Designing a nanobody against a GIY-YIG nuclease family protein

How does a binder grip a surface where greasy side chains lie among charged ones? The target, a GIY-YIG nuclease family protein from Kallipyga, presents a largely helical site that mixes valine and leucine with lysine and glutamate. Covering hydrocarbon is favorable, but stripping water from a charge is costly unless a partner replaces it. All structures and binding effects here are computed; none of these nanobodies has been made or assayed.

The target sequence: MLNEKKTYTTYILKCSDGTYYTGYARSLEDRIRLHQEGRGAKYTRSRRPVRLAASWPFSSRSTAMKLEAAIKKCSHKEKEVLVQKKPSPKQMEEDFLKNNKSCS

The starting nanobody: QVQLAETGGGLVQPGGARTLSCAASESLDSFLLLGWYRQAPGKPRELVAEILGHRFFFYGDSLKGRFTISRDNAANTVNLQMNNLAPEDTALYYCNAKKATDYGRYSYWGQGTQVTVSS

Predicted starting complex, target first:
Amino acid sequence: MLNEKKTYTTYILKCSDGTYYTGYARSLEDRIRLHQEGRGAKYTRSRRPVRLAASWPFSSRSTAMKLEAAIKKCSHKEKEVLVQKKPSPKQMEEDFLKNNKSCS
Amino acid sequence: QVQLAETGGGLVQPGGARTLSCAASESLDSFLLLGWYRQAPGKPRELVAEILGHRFFFYGDSLKGRFTISRDNAANTVNLQMNNLAPEDTALYYCNAKKATDYGRYSYWGQGTQVTVSS
């Protein structure tokens, strides 16, 4: 069976110190394994074990990258809200892609 | 303490539009979540729209793109644009602001503004 990896997943890990790490990956399972082995990122290496707190699969690499960048700008408390609410990928894409600047 | 004041309610014809505004007594940037809820008689209070920081927006399932929440930092208001109003939108609309997610200690509410959509 041909297995085409057309999924790009934005994810949040919770680290051992209670902080969050944000990334995206084509294979979430493989990427988490690398993090647990200390081969994922410098930030997570010293903060293992990590666990998956939230994830959002998309068909578009651009969408996954844009969401990752947006989540990275969030404070710790804002990331906690995203982890608790766990909005669907569709909801994240629709709400994030809306041009919702305040009208001043 | 934190004061939230809603304006913009009233009687609206079906298919009409209305903008609700909520003025806050402290900077909007001091809040984690800013939003609007509504409660129709005999029904539980439900989320209409909510802003996380400046970037993530959440809408109630039944609203399907008719309502838009925005924040105006210069005016220090959270606004709800409501379009294509129907009788089922008749409710008391409440402004809400939260400084944290843990329980009501950090959640603040306005007194509410009534929106009534006539038939």
């Amino acid at each position: 069976m041909l297995n085409e990896k057309k999924t790009y997943t934005t994810y949040i890990l919770k680290c051992s110190d209670g902080t969050y790490y944000t990334g995206y990956a084509r294979s979430l399972e493989d990427r988490i394994r690398l993090h647990q082995e200390g081969r994922g990122a410098k930030y997570t290496r010293s903060r293992r074990p990590v666990r998956l707190a939230a994830s959002w699969p998309f068909s578009s690499r651009s969408t996954a990258m844009k969401l990752e960048a947006a989540i990275k700008k969030c404070s710790h408390k804002e990331k906690e809200v995203l982890v608790q609410k766990k909005p669907s990928p569709k909801q994240m894409e629709e709400d994030f892609l809306k041009n919702n600047k305040s009208c001043s | 303490q934190v004061q939230l004041a809603e304006t913009g309610g009233g009687l609206v014809q079906p298919g009409g539009a209305r903008t609700l505004s909520c003025a806050a007594s402290e900077s909007l940037d001091s809040f984690l979540l800013l939003g609007w809820y509504r409660q129709a008689p005999g029904k539980p209070r439900e989320l209409v729209a909510e802003i996380l920081g400046h970037r993530f927006f959440f809408y109630g399932d039944s609203l399907k793109g008719r309502f838009t929440i925005s924040r105006d930092n210069a005016a220090n208001t959270v606004n709800l644009q409501m379009n294509n109003l129907a009788p089922e939108d008749t409710a008391l609309y409440y402004c809400n602001a939260k400084k944290a997610t843990d329980y009501g200690r950090y959640s603040y509410w306005g007194q509410g503004t009534q929106v009534t959509v006539s038939s």

Numbering runs sequentially along each chain, not by an antibody scheme. Initially, binder L32 and L33 in CDR1 and L52 in CDR2 gather around target V81. Binder E50 forms a salt bridge with target K85, while binder F56 and F58 cover neighboring surface. Each trial mutates the incumbent, the best design so far.

What happens with H54→K + F58→W + Y103→I, two mutations in CDR2 and one in CDR3?

Prediction: The variant is predicted to bind more tightly and becomes the incumbent. Binder F58 touches target K85 and P87, while the larger tryptophan also reaches L82, Q91, D95 and F96. Binder I103 meets target V81 and binder K54 grazes target S102 and C103, where their predecessors have no steady contact. The pose shifts, adding hydrogen bonds from binder Y37 to target K85 and from the binder's Y59 backbone to target Q91. No single mutation can claim the gain.

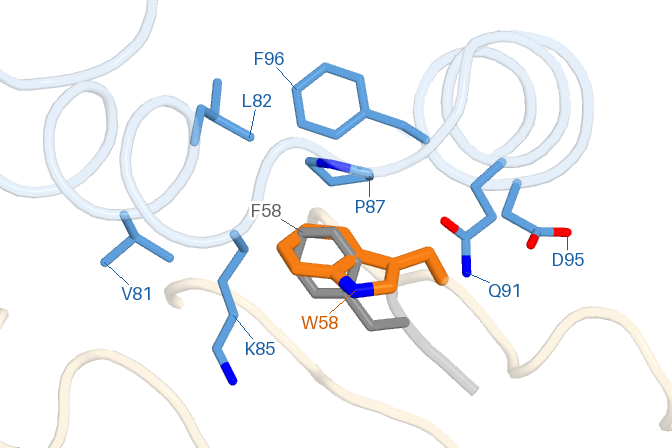
F58→W near target L82, K85, P87 and F96, with the old side chain gray, the new one orange and target residues blue. Throughout, dashed lines are the polar contacts of just the one model drawn; only those that persist from model to model count as bonds in the text.

How does F57→Q, trading a CDR2 ring for an amide, affect binding?

Prediction: Predicted affinity is about unchanged, and the incumbent stays. Either residue touches target N99 and forms a backbone-to-backbone hydrogen bond with target F96. That bond needs no ring, which may explain the tolerance.

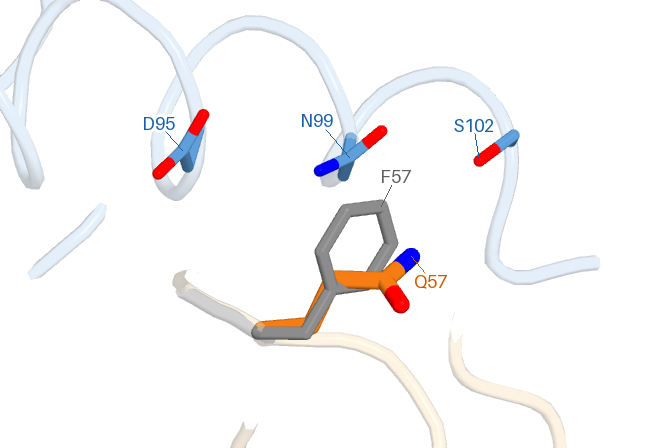
F57→Q beside target D95, N99 and S102.

What does L32→I do by moving a methyl branch in CDR1?

Prediction: Predicted affinity rises, and I32 is carried forward. Leucine touches target K77 and V81, whereas isoleucine touches only V81. The contacts do not explain the gain, though branching nearer the backbone might suit the loop's shape.

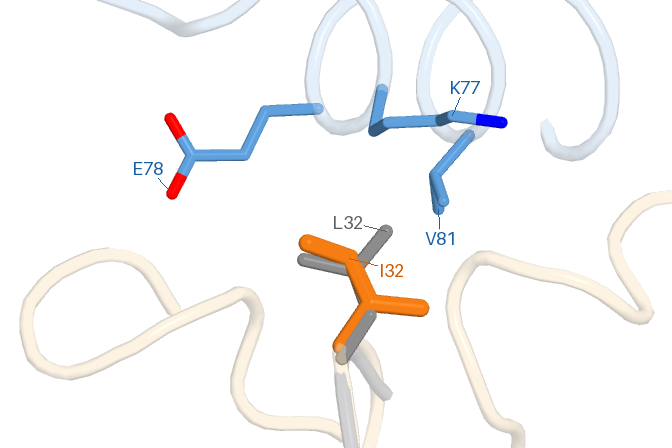
L32→I with target K77, E78 and V81.

How does CDR2 respond to G53→I + F56→L + F57→Y?

Prediction: This is a far poorer predicted binder, and it is set aside. In the incumbent, G53 grazes target E78, F56 lies against target C74 and F96, and F57 bonds to the target backbone. The variant cannot be placed reliably, so its contacts are unknown. Crowding at the former glycine or loss of the ring at 56 could contribute.

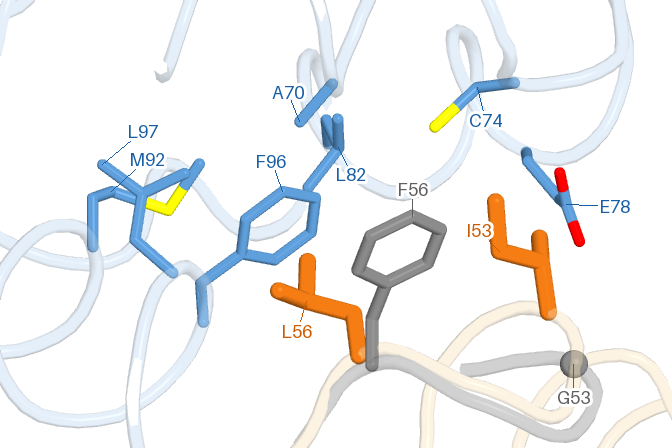
F56→L and G53→I laid onto the earlier design's pose, near target C74, E78, L82 and F96.

What follows from D29→S + W58→Y + I103→D, one mutation in each CDR?

Prediction: Predicted affinity falls steeply, so the incumbent remains. No dependable bound arrangement emerges. Binder D29 has no steady contact to lose, but W58 covers the patch around target L82 and F96, and binder I103 rests against target K77, E80 and V81. A smaller ring and a carboxylate near target E80 are both plausible liabilities.

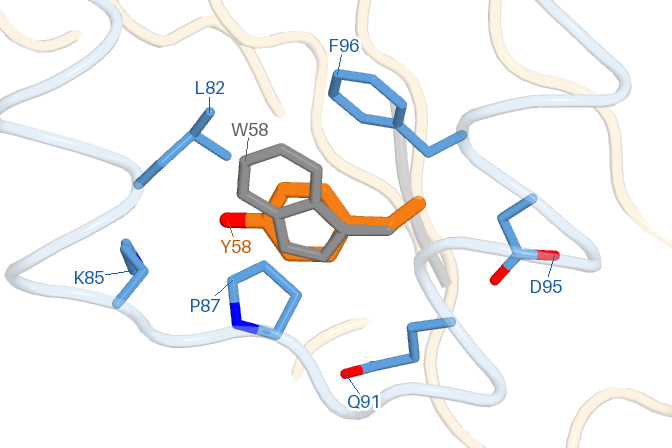
W58→Y among target L82, K85, P87 and F96.

What if CDR1 and CDR2 become more polar through I32→D + L33→S + F57→Q?

Prediction: The variant is predicted to bind much more weakly and is dropped. It adopts a different pose. Binder I32 and L33 both cover target V81, whereas D32 has no lasting contact and S33 only brushes target E78. Binder residue 57 loses its hold on target F96 and N99. Since F57→Q alone is neutral, suspicion falls on the loss of hydrocarbon from CDR1.

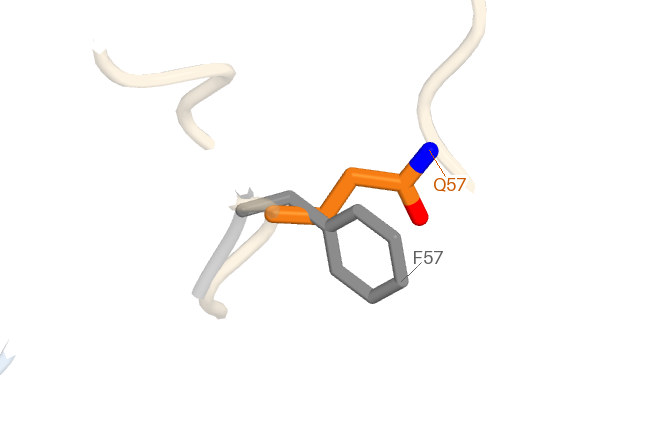
F57→Q with the old binder laid onto the new pose and no target residue near enough to draw.

What does the CDR2 mutation W58→Y do alone?

Prediction: The predicted effect is strongly negative, and tryptophan stays. Tyrosine retains target P87 and Q91 and touches D95, but gives up L82, K85 and F96. The backbone bond from binder F57 to target F96 also disappears. The broad indole apparently spans a patch that a single ring cannot, and may steady the adjacent backbone.

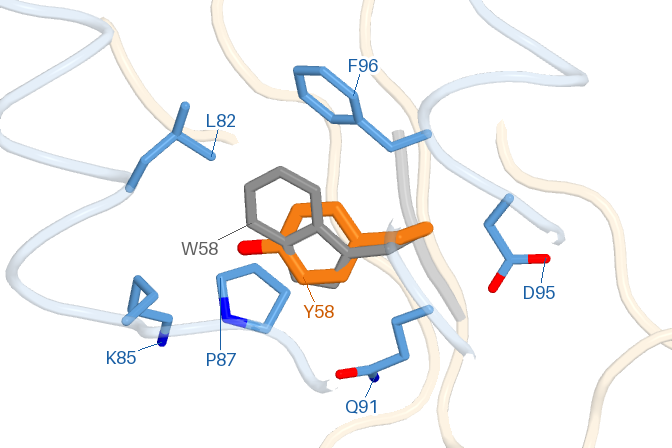
W58→Y with target L82, P87, Q91, D95 and F96.

How does F56→H, a smaller and more polar ring in CDR2, compare?

Prediction: It is an about equally good predicted binder, and F56 is retained. Phenylalanine touches target C74 and F96; histidine keeps F96 and exchanges C74 for S102 and C103. A flat ring against target F96 may be the feature that matters.

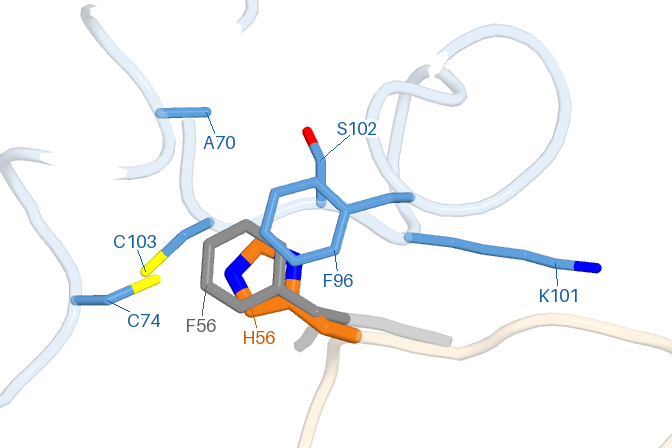
F56→H near target C74, F96, S102 and C103.

What comes of removing a CDR2 hydroxyl with Y59→F?

Prediction: Predicted affinity holds roughly level, leaving the incumbent in place. Both rings lie against target D95, and both residues hydrogen-bond through their backbone to target Q91 and D95. The hydroxyl therefore seems dispensable.

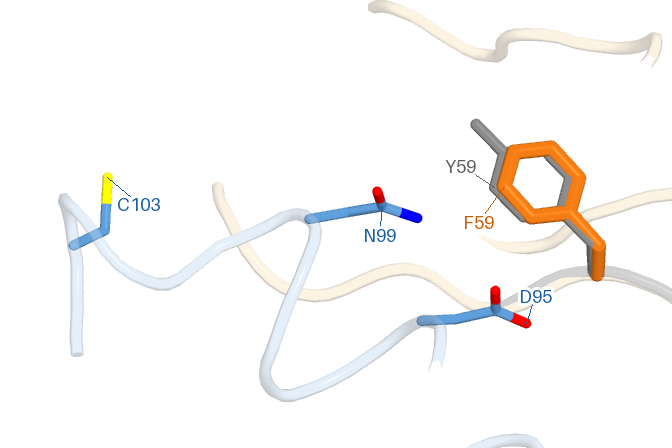
Y59→F beside target D95, N99 and C103.

And Y59→P, whose side chain loops back onto the backbone?

Prediction: Binding is predicted to be far weaker, so proline is rejected. It still touches target D95, but its backbone bonds to Q91 and D95 are gone. Binder Y37 loses its bond to target K85, and binder F57 its bond to target F96. New contacts, including a bond from binder D61 to target Q91, apparently fail to compensate. Proline lacks an amide hydrogen and restricts backbone geometry, which probably disrupts this stretch.

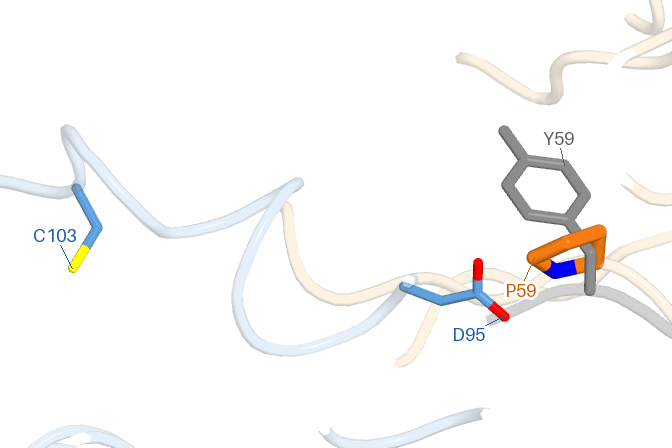
Y59→P with target D95 and C103.

What is the effect of adding a CDR2 hydroxyl through F57→Y?

Prediction: The predicted effect is essentially neutral, and the incumbent stands. Tyrosine preserves the backbone bond to target F96 and the contact with N99. Its hydroxyl seems to find nothing useful to do.

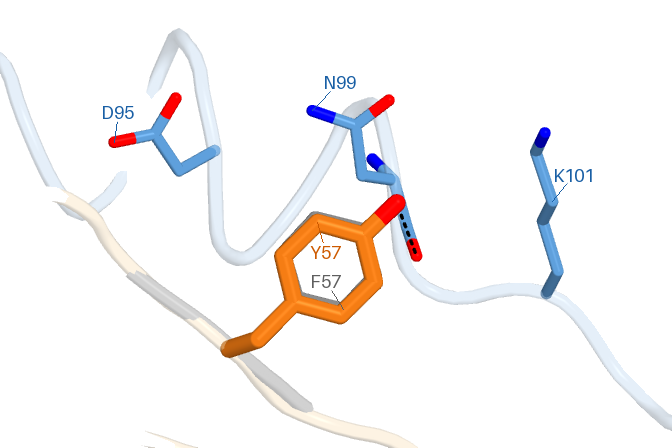
F57→Y near target D95, N99 and K101.

How does I32→Y + F57→Y + W58→V fare, redistributing bulk across CDR1 and CDR2?

Prediction: Predicted affinity falls sharply, and none of these mutations is kept. The variant has no trustworthy pose. Valine is probably too small to replace binder W58 across target L82, K85, P87, Q91 and F96, while tyrosine may fit badly where binder I32 meets target V81. F57→Y is neutral alone, but the other two cannot be separated here.

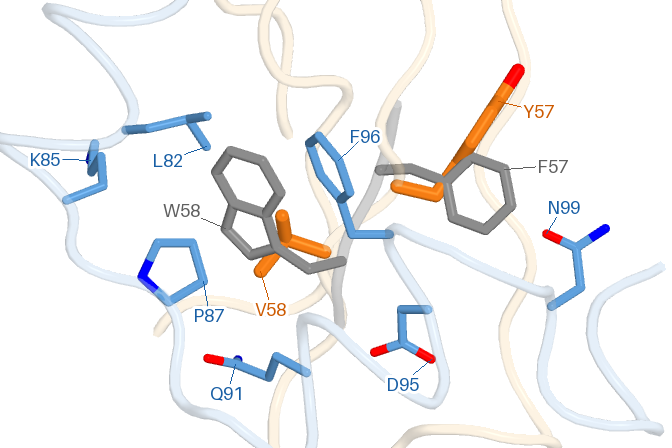
W58→V and F57→Y laid onto the earlier design's pose, with target L82, P87, F96 and N99.

What happens when Y59→W enlarges that CDR2 ring?

Prediction: The result is a much poorer predicted binder, and Y59 stays. Tryptophan keeps the backbone bond to target Q91 but loses both the bond and the side contact with D95. Binder F56 moves from target C74 toward S102 and C103, and binder F57 loses its bond to target F96. The extra bulk may push this segment out of alignment.

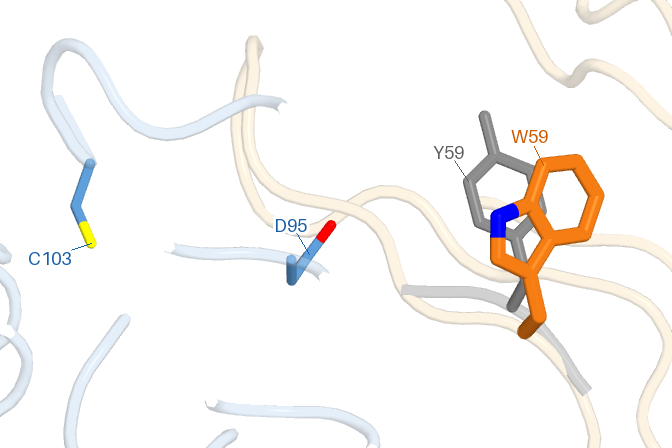
Y59→W beside target D95 and C103.

What about a small polar residue there, Y59→N?

Prediction: This variant is predicted to bind more weakly and is not adopted. The backbone bonds to target Q91 and D95 survive, but the packing against D95 does not. Binder W58 also loses target K85, although binder F57 gains a backbone bond to target N99. The ring at 59 thus appears to contribute something beyond the backbone bonds.

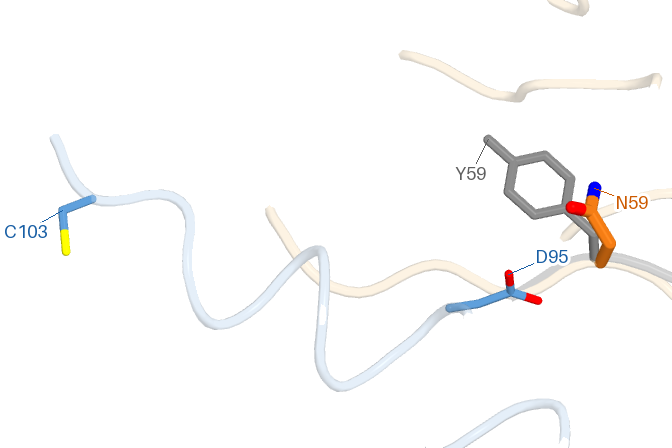
Y59→N with target D95 and C103.

Where does F57→L, an aliphatic replacement in CDR2, lead?

Prediction: It gives a better predicted binder, which becomes the incumbent. Leucine keeps the backbone bond to target F96 and the contact with N99, and adds contact with D95. Phenylalanine, glutamine and tyrosine all lack that addition, suggesting that leucine's compact, branched shape fits more closely.

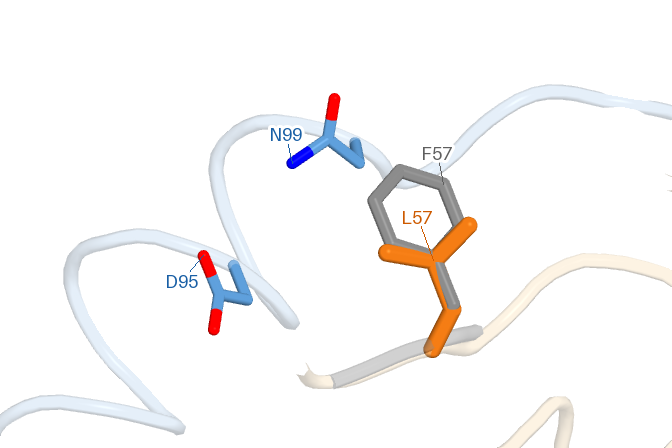
F57→L beside target D95 and N99.

How does another aliphatic replacement in CDR2, Y59→V, turn out?

Prediction: The predicted effect is large and negative, so the incumbent is unchanged. Valine only skims target D95 and loses the backbone bonds to Q91 and D95. The pose shifts, separating binder Y37 from target K85 and binder F56 from target C74 and N100. A new salt bridge from binder K64 to target D95 seems insufficient. Branching beside the backbone may compound the loss of the ring.

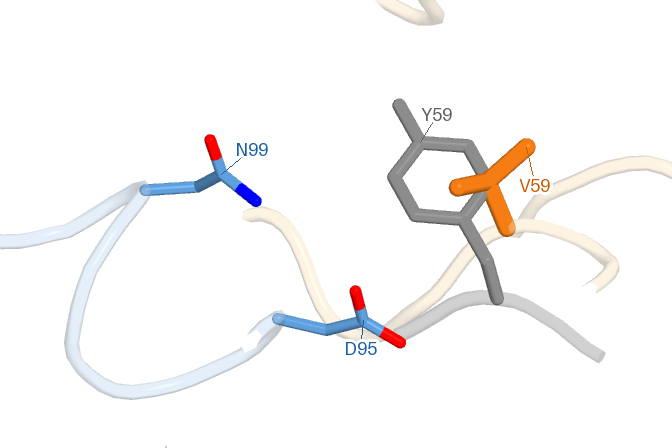
Y59→V near target D95 and N99.

What does I32→V do by trimming one carbon from CDR1?

Prediction: Predicted affinity falls a long way, and isoleucine is kept. In the current incumbent, I32 touches target E78 and V81; valine touches both, plus K77. These contacts do not account for so large a loss.

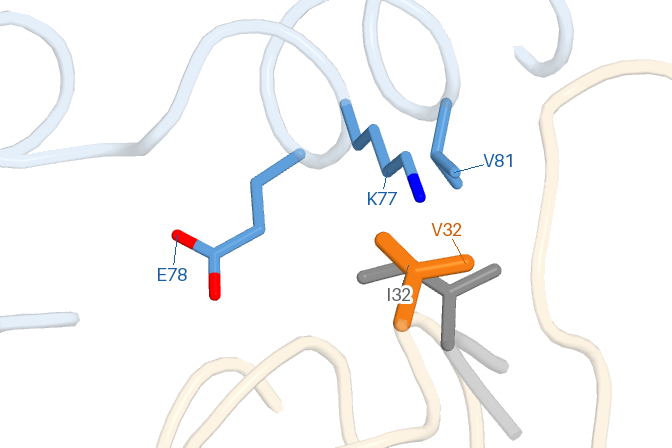
I32→V with target K77, E78 and V81.

What results from F56→T, placing a small alcohol in CDR2?

Prediction: The variant is predicted to bind far more weakly, and F56 stays. Phenylalanine lies against target C74, F96 and N100, whereas the threonine variant has no convincing placement. Since histidine is tolerated in an earlier incumbent, loss of ring shape and reach is a likelier cause than polarity alone.

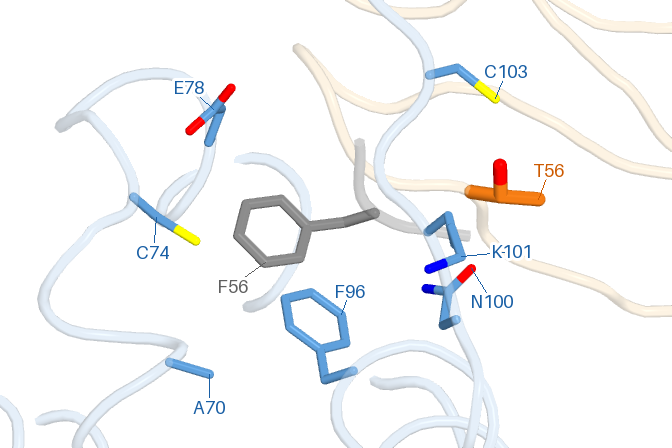
F56→T among target C74, F96 and N100.

The best design overall carries L32→I + H54→K + F57→L + F58→W + Y103→I. It is a far better predicted binder than the starting nanobody, and its interface is modelled with confidence.

Its sequence: QVQLAETGGGLVQPGGARTLSCAASESLDSFILLGWYRQAPGKPRELVAEILGKRFLWYGDSLKGRFTISRDNAANTVNLQMNNLAPEDTALYYCNAKKATDIGRYSYWGQGTQVTVSS

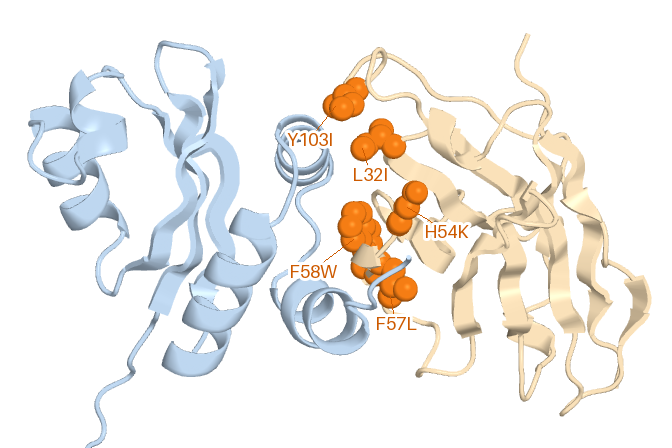
The whole final complex, with the target pale blue, the binder pale orange and side chains that differ from the start as orange spheres.

What, then, does this target want from a binder? The predictions favor hydrocarbon around target V81, supplied by binder I32, L33, L52 and I103. At 32, isoleucine outperforms both leucine and valine. In the favored model, target K85 has polar partners in binder E50 and framework residue Y37, although neither is varied. The separate contributions of binder K54 and I103 also remain unresolved.

Along the binder's CDR2, the predictions favor a ring at 56, either phenylalanine or histidine, leucine at the otherwise tolerant 57, tryptophan at 58, and tyrosine or phenylalanine at 59. These accompany backbone hydrogen bonds from binder 57 to target F96 and from binder 59 to target Q91 and D95. They disfavor making 32 and 33 polar together, putting threonine at 56, replacing W58 with tyrosine, and placing proline, valine, tryptophan or, less severely, asparagine at 59. The favored binder covers the target's exposed hydrocarbon with closely fitting side chains while keeping those backbone bonds intact.